The target was a DinB family protein from a Dehalococcoidia bacterium.

Target sequence: MNDPLAQMFRYNAWANATLLAACRDVPGDRLDIVPGGTFGSIRDTLLHFIGSQDAYLSHLAGGGPDLDRWWRDSWMGLDVLSERATASSARLVEAAESLETDADVTFGQEYGERIRARKSALLVQALQHATEHREQICATLTHLGIQPPDLSGWAWGEATGAVEELES

Starting minibinder sequence: MLVYENENGIKVYEKTRIEEDEDGEEVEVAVKVAISPNGNVAEVQQVGDGEYEPVPVDEDKEDAQAKVAKEVIKEAKEE

Structure prediction before any mutation:
Amino acid sequence: MNDPLAQMFRYNAWANATLLAACRDVPGDRLDIVPGGTFGSIRDTLLHFIGSQDAYLSHLAGGGPDLDRWWRDSWMGLDVLSERATASSARLVEAAESLETDADVTFGQEYGERIRARKSALLVQALQHATEHREQICATLTHLGIQPPDLSGWAWGEATGAVEELES
Amino acid sequence: MLVYENENGIKVYEKTRIEEDEDGEEVEVAVKVAISPNGNVAEVQQVGDGEYEPVPVDEDKEDAQAKVAKEVIKEAKEE
């Protein structure tokens, strides 16, 4: 099953795991430094964009009770966050794999709104939102003098065998 | 130990962690950890019958809070 849309979310899952692994080597007090002009600290940015994956999954399913509203900002350590990221990233891959008809969904009643969105637009948002925040974290790491991981699509392709440098 | 579950599948487990009191003595503290069907966890406190709110993460207790959160994730997976 070689679905190009699902491959984009396999990249997303790989990039999340790679960044979280790199963050384990960051001294804890550096996770809380807030450079000017950013979303916030690395800790806050990780919570925000990983937690948003659950929100986009809920929107794709047509909404429902906001099961994670009160816990979205609860930092229980990188291991717990990594398990959350692995699970929500895998569910995004499944959502991409199972998309048969690019239909609209309606959601937002859980926060007093009524929004109609095309499923592909929600998938674009999920992918782009995570990419934006991962790069903000990488920029913060650079600012702190820490070498960020290579999260390029090329690095992913080499890591997964989709890209290979040939001999001769 | 599972002590609460609501109609949306949110579960609350009671766990114990070790803390130091104001005098530096180790005490056992009963805490509650909520987990959603998506696997998201937080330490919570009961504010009413069937009502829970997140307990803020305390920098001095972060590792202990993370440890009990991991235990709840394991227990919820085994169900």

Nothing here was measured experimentally; all structures and binding outcomes are computational predictions.

## Round 1: A34L and K70R

The predicted effect of A34L and K70R on binding was a reduction relative to the starting design, which remained the baseline (the best design so far). Binder Ala34, on strand 3, had packed against target Trp71, while Lys70, on the binder's helix, had formed a salt bridge with target Asp79. The variant could not be placed reliably on the target. Leucine may have crowded the tryptophan, but neither swap was tested alone.

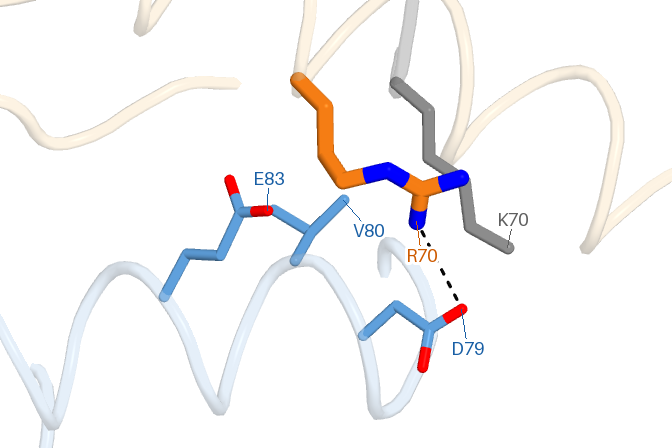
K70R near target Asp79, Val80 and Glu83, with the old side chain in gray, the new one in orange and target residues in blue. In every panel, a dashed line is a polar contact in that particular model; some don't hold up in repeat predictions, and the text doesn't count them.

## Round 2: N8W and N40E

N8W and N40E left the design a weaker predicted binder and were dropped. Binder Asn8, in a loop, had rested against target Leu67, and Asn40, on strand 4, had hydrogen-bonded to target Asp54, Asp68 and Arg84. No dependable model of the new complex emerged. A glutamate would plausibly be repelled by those aspartates, although the bulky tryptophan could also have contributed.

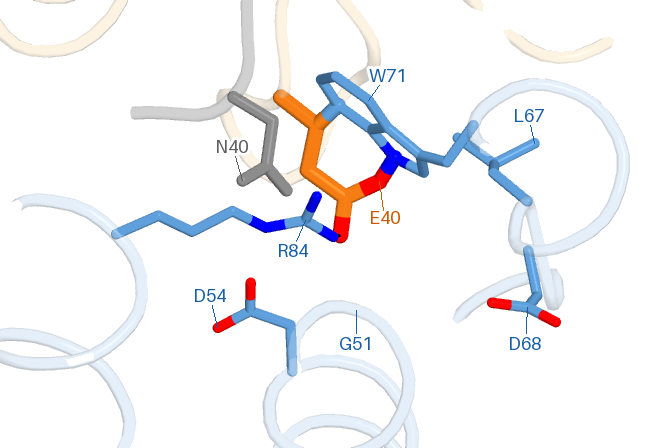
N40E among target Asp54, Leu67, Asp68, Trp71 and Arg84.

## Round 3: V41Y

In models of the complex, the V41Y variant bound less favorably than the baseline and was set aside. Binder Val41, on strand 4, had lain against target Met76. With tyrosine there, the binder's position became uncertain, suggesting that a large ring with a polar tip fitted poorly where a compact nonpolar side chain had been.

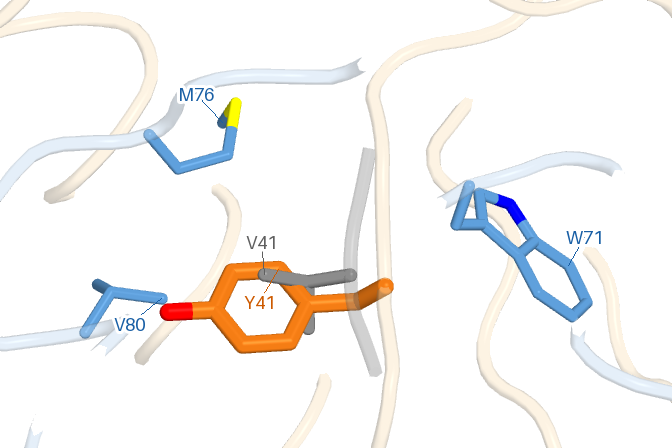
V41Y beside target Trp71, Met76 and Val80.

## Round 4: A66S

The bottom line on A66S was improved predicted binding, and the variant became the baseline. Ala66, on the binder's helix, had only grazed target Met76, Gly77 and Val80. Serine formed a hydrogen bond to the backbone of Met76, probably securing the helix against this target loop with little added bulk. Contacts also shifted elsewhere: binder Ile10 moved from target Trp71 to Leu67, and binder Ala34 lost its packing with Trp71.

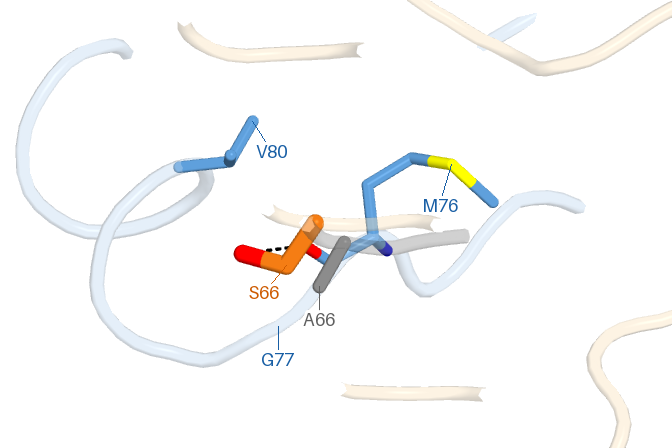
A66S next to target Met76, Gly77 and Val80.

## Round 5: K70L

K70L registered as favorable for predicted binding and joined A66S in the baseline. Lys70, on the binder's helix, had packed against target Asp79 and Val80 and formed a salt bridge with the aspartate. Leucine kept the packing without the bridge. Exposed salt bridges often contribute little because water competes for the charges, so nonpolar contact may have mattered more here. A close approach of like charges, binder Glu59 and target Asp32, also disappeared.

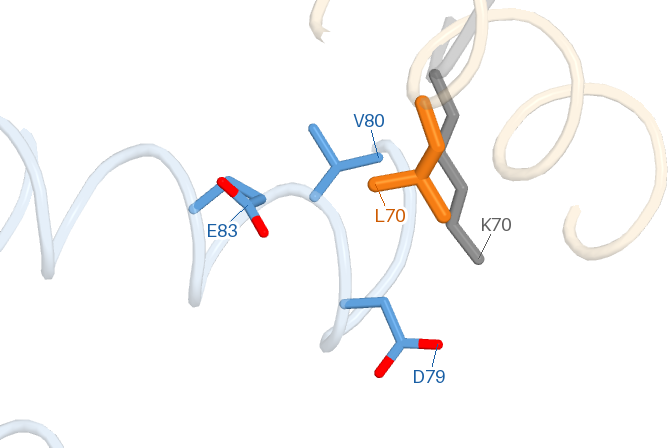
K70L alongside target Asp79, Val80 and Glu83.

## Round 6: A42L

Judged against the baseline, the computed effect of A42L on binding was about neutral, and the swap was not kept. Binder Ala42, on strand 4, had touched target Trp71, whereas leucine also reached Trp70 and Met76. The site apparently had room for a larger side chain, but the contacts did not explain why the extra packing brought no gain.

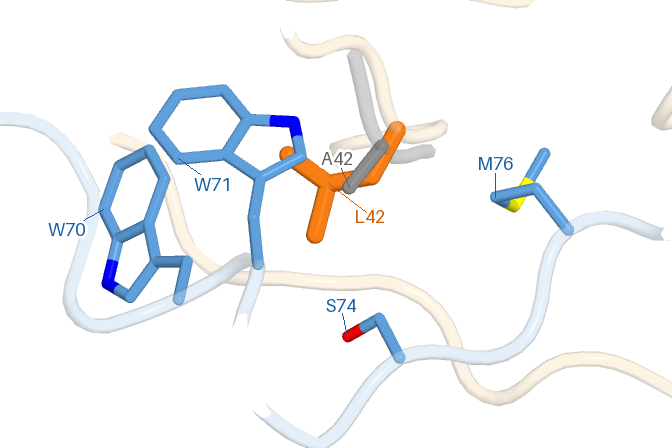
A42L among target Trp70, Trp71, Ser74 and Met76.

## Round 7: S36R, A42G and Y52D

S36R, A42G and Y52D made the design a much weaker predicted binder, so the baseline stood. Binder Ser36, on strand 3, had hydrogen-bonded to target Asp68 and, like binder Ala42, leaned on target Trp71. Binder Tyr52, on strand 5, had contacted target Trp70. The variant had no well-defined binding mode. Each swap altered a partner of these tryptophans, so disrupted packing around their rings was a plausible shared cause.

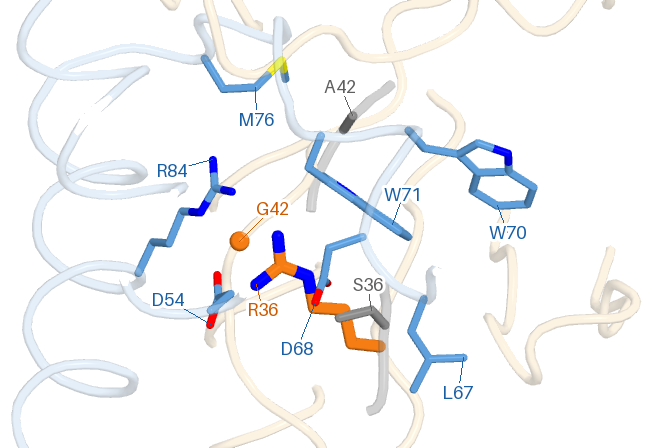
S36R and A42G, overlaid on the earlier design's pose, near target Asp68, Trp70, Trp71 and Met76.

## Round 8: A42V and E43R

The variant with A42V and E43R was modelled as binding far less favorably than the baseline and was discarded. On the binder's strand 4, Ala42 had met target Trp71, and Glu43 had just brushed target Met76. The new complex was too uncertain to interpret. Since leucine had been tolerated at position 42, size alone was an unlikely explanation; valine's branching near the backbone or the charge reversal at 43 could have been responsible.

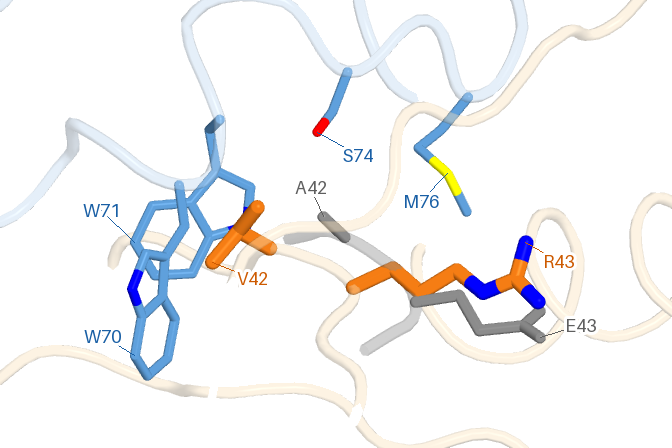
A42V and E43R, superimposed on the earlier design's pose, with target Trp70, Trp71, Ser74 and Met76.

## Round 9: V41T, Y52K and P54V

The verdict on V41T, Y52K and P54V was much poorer predicted binding, and none was retained. Binder Tyr52 and Pro54, on strand 5, had both sat against target Trp70, while binder Val41 made only glancing contacts by this stage. No trustworthy pose was found. Tyrosine and proline rings both pack well against tryptophan, so their loss may have mattered, although the swaps could not be separated.

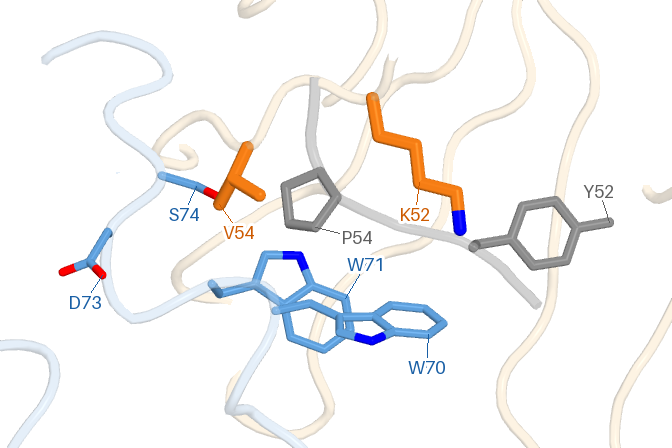
P54V and Y52K, laid over the earlier design's pose, beside target Trp70, Trp71, Asp73 and Ser74.

## Round 10: N38H, E62F and S66M

N38H, E62F and S66M came out as strongly unfavorable for predicted binding and were rejected. Binder Asn38, in a loop, had hydrogen-bonded to target Asp68 and Arg91. On the binder's helix, Glu62 had formed a salt bridge with target Arg43 and a hydrogen bond to Trp75, and Ser66 had bonded to the backbone of target Met76. The variant's placement was unresolved. Phenylalanine and methionine could not reproduce those polar links from the helix, which probably contributed.

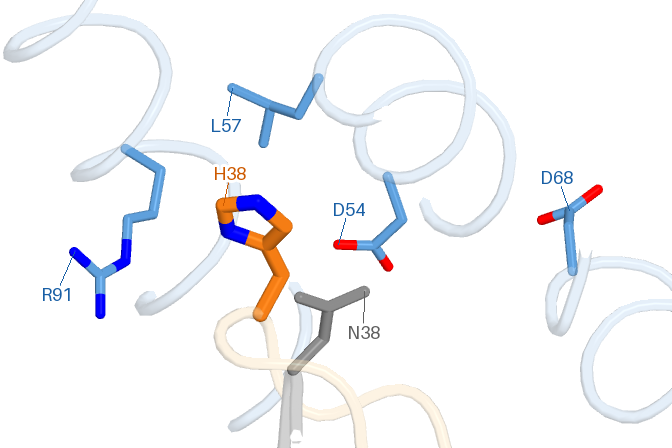
N38H near target Asp54, Leu57, Asp68 and Arg91.

## Round 11: V41F, A42I and E62S

The expected effect of V41F, A42I and E62S on binding was a large reduction, leaving the baseline unchanged. No reliable structure showed the new contacts. The first two swaps enlarged neighboring binder residues near target Trp71 and Met76, while serine at 62 was probably too short to reach target Arg43 and lacked the charge for a salt bridge. Crowding, lost polar contacts or both could have accounted for the result.

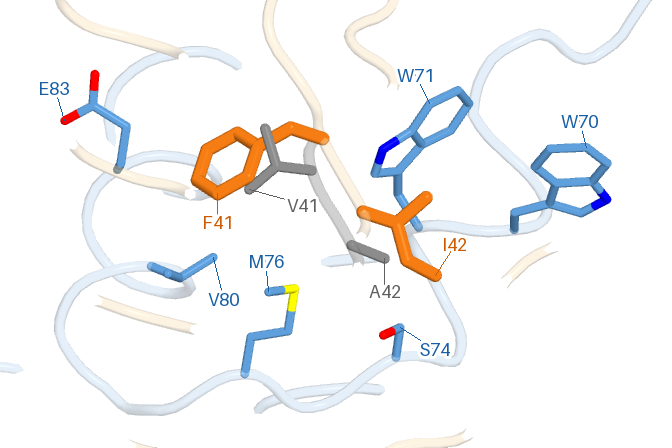
V41F and A42I with target Trp70, Trp71, Met76 and Val80.

## Round 12: K77R

K77R left the design about as good a predicted binder as before and was not adopted. Lys77, on the binder's helix, had formed a salt bridge with target Glu83, and arginine preserved it. Either positive side chain appeared to serve.

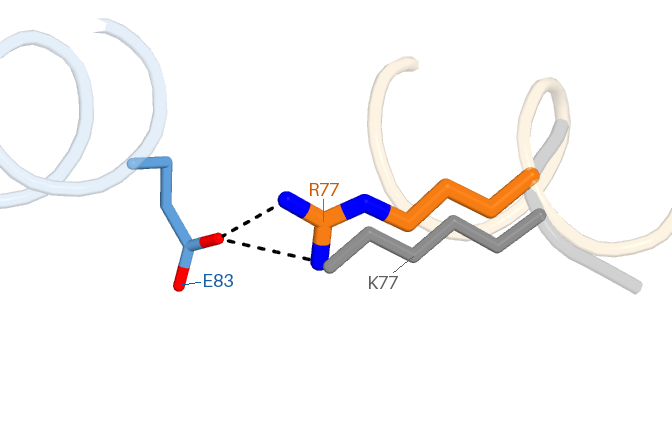
K77R beside target Glu83.

## Round 13: S36R, E43R and K77E

In the computed comparison, the variant with S36R, E43R and K77E bound far less favorably than the baseline and went no further. Its orientation on the target was unclear. K77E put a negative charge where the binder had paired with target Glu83, and S36R put a long side chain where serine had fitted against target Asp68 and Trp71. Repulsion and crowding were both plausible, and a role for E43R near target Met76 could not be excluded.

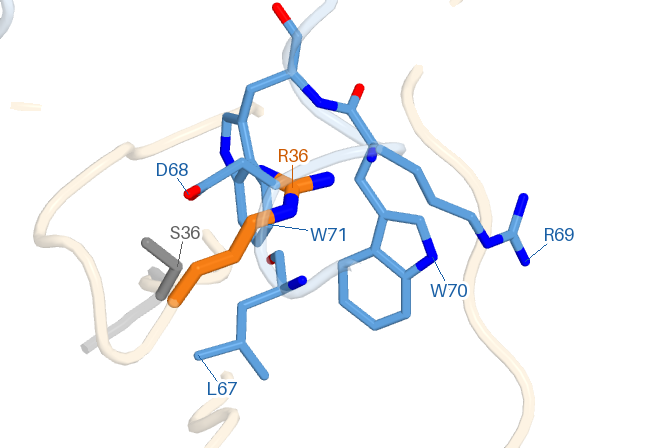
S36R, overlaid on the earlier design's pose, near target Leu67, Asp68, Arg69, Trp70 and Trp71.

## Round 14: E62T and A69V

The bottom line on E62T and A69V was much poorer predicted binding, so neither helix swap was kept. Binder Thr62 only skimmed target Met76 and Gly77, losing glutamate's links to Arg43 and Trp75. Binder Val69 packed against target Met76 and Val80, which alanine had scarcely reached. Elsewhere, binder Ser66 lost its hydrogen bond and Tyr52 lost contact with target Trp70. The lost interactions probably outweighed the new packing, though valine may itself have displaced the helix.

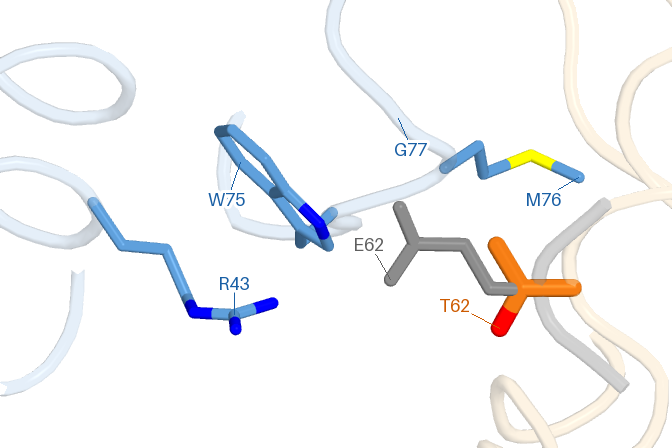
E62T with target Arg43, Trp75, Met76 and Gly77.

## Round 15: I10V and V57H

I10V and V57H together proved favorable for predicted binding, and both entered the baseline. On the binder's strand 2, Ile10 had contacted target Leu67 and Trp70, whereas the shorter valine settled against Trp71. In a binder loop, His57 packed against target Trp75 as valine had. Binder Ala34 and Tyr52 lost contact with target Trp70. A better fit at 10 or ring-to-ring contact at 57 might have helped, but the contacts gave no clear explanation.

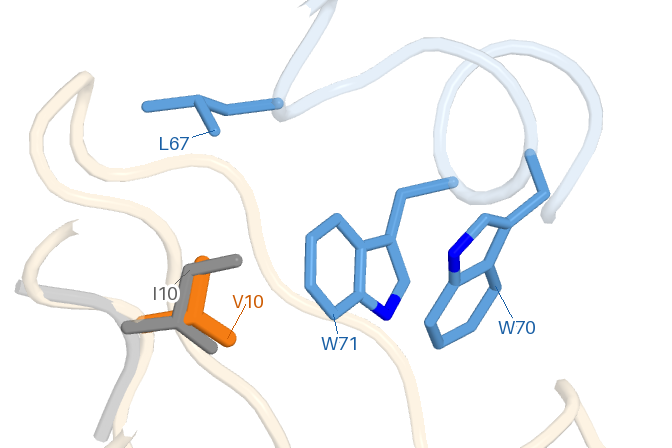
I10V next to target Leu67, Trp70 and Trp71.

## Round 16: N6D

The predicted effect of N6D on binding was roughly neutral, and the baseline stayed as it was. At this position on the binder's strand 1, neither asparagine nor aspartate made a persistent contact with the target, so the added charge apparently had no steady partner.

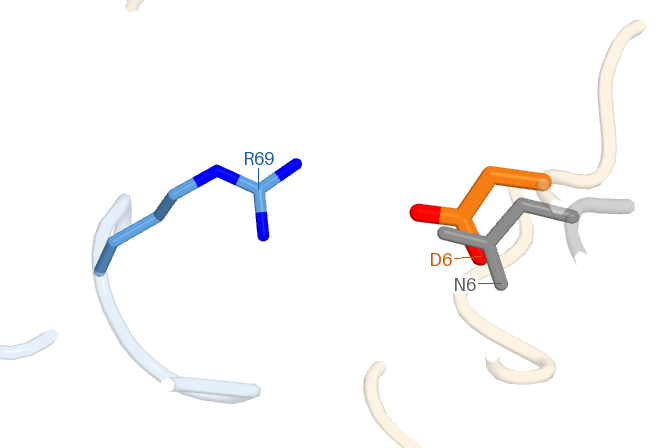
N6D shown with target Arg69.

## Round 17: N6D, S36N and G39Y

N6D, S36N and G39Y made the design a stronger predicted binder, and all were carried forward. Binder Asp6 now formed a salt bridge with target Arg69. Asn36, on strand 3, kept serine's contacts with target Asp68 and Trp71, and also packed against target Leu67 and hydrogen-bonded to its backbone. Tyr39, on strand 4, reached target Ala87, where glycine had made no lasting contact.

Binder Tyr4 also gained a hydrogen bond to target Arg69 and packing with Trp70, while binder Asn38 and Asn40 lost their hydrogen bonds to target Asp68 and Asp54, respectively. Because N6D alone had been neutral, the gain seemed to require at least one of its companion swaps, perhaps by bringing strand 1 within reach of Arg69.

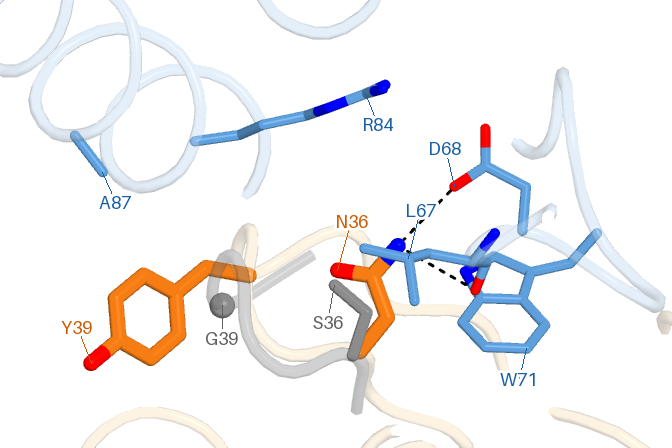
S36N and G39Y among target Leu67, Asp68, Trp71, Arg84 and Ala87.

## The resulting design

The best design came from round 17 and was predicted to bind far better than the start. It carried N6D, I10V, S36N, G39Y, V57H, A66S and K70L.

Final sequence: MLVYEDENGVKVYEKTRIEEDEDGEEVEVAVKVAINPNYNVAEVQQVGDGEYEPVPHDEDKEDAQSKVALEVIKEAKEE

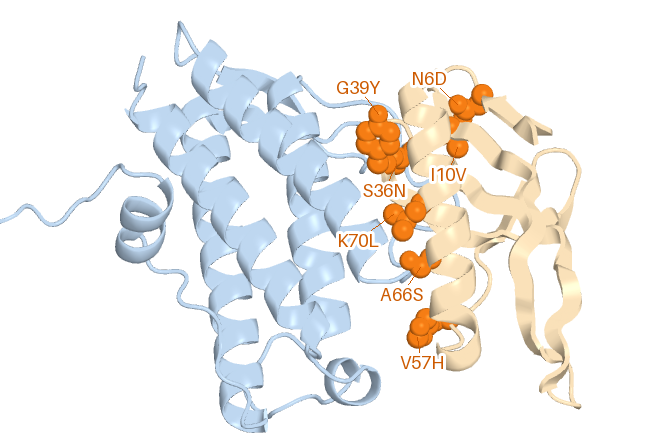
The whole final complex, with the target in pale blue, the binder in pale orange and side chains that differ from the start as orange spheres.

## What the target favored

The predictions favored nonpolar and ring-shaped side chains around the target loop bearing Leu67, Trp70 and Trp71, supplied by binder Val10, Ala34, Ala42, Tyr52 and Pro54. Modest-sized polar residues complemented them: binder Asn36 and Asn40 bonded to target Asp68, Asn38 to target Arg91, and Asp6 to target Arg69. Binder Tyr39 and His57 set rings against target Ala87 and Trp75, though neither swap was tested alone.

Along the binder's helix, the models favored glutamate at 62 for target Arg43 and Trp75, serine at 66 for the backbone of target Met76, leucine at 70 against target Asp79 and Val80, and a positive charge at 77 for target Glu83.

The most direct warning was against tyrosine at binder position 41, which lowered predicted binding on its own. Combined swaps argued more tentatively against arginine at 36 or 43, glutamate at 40 or 77, glycine or beta-branched residues at 42, removing the rings at 52 and 54, and replacing Glu62.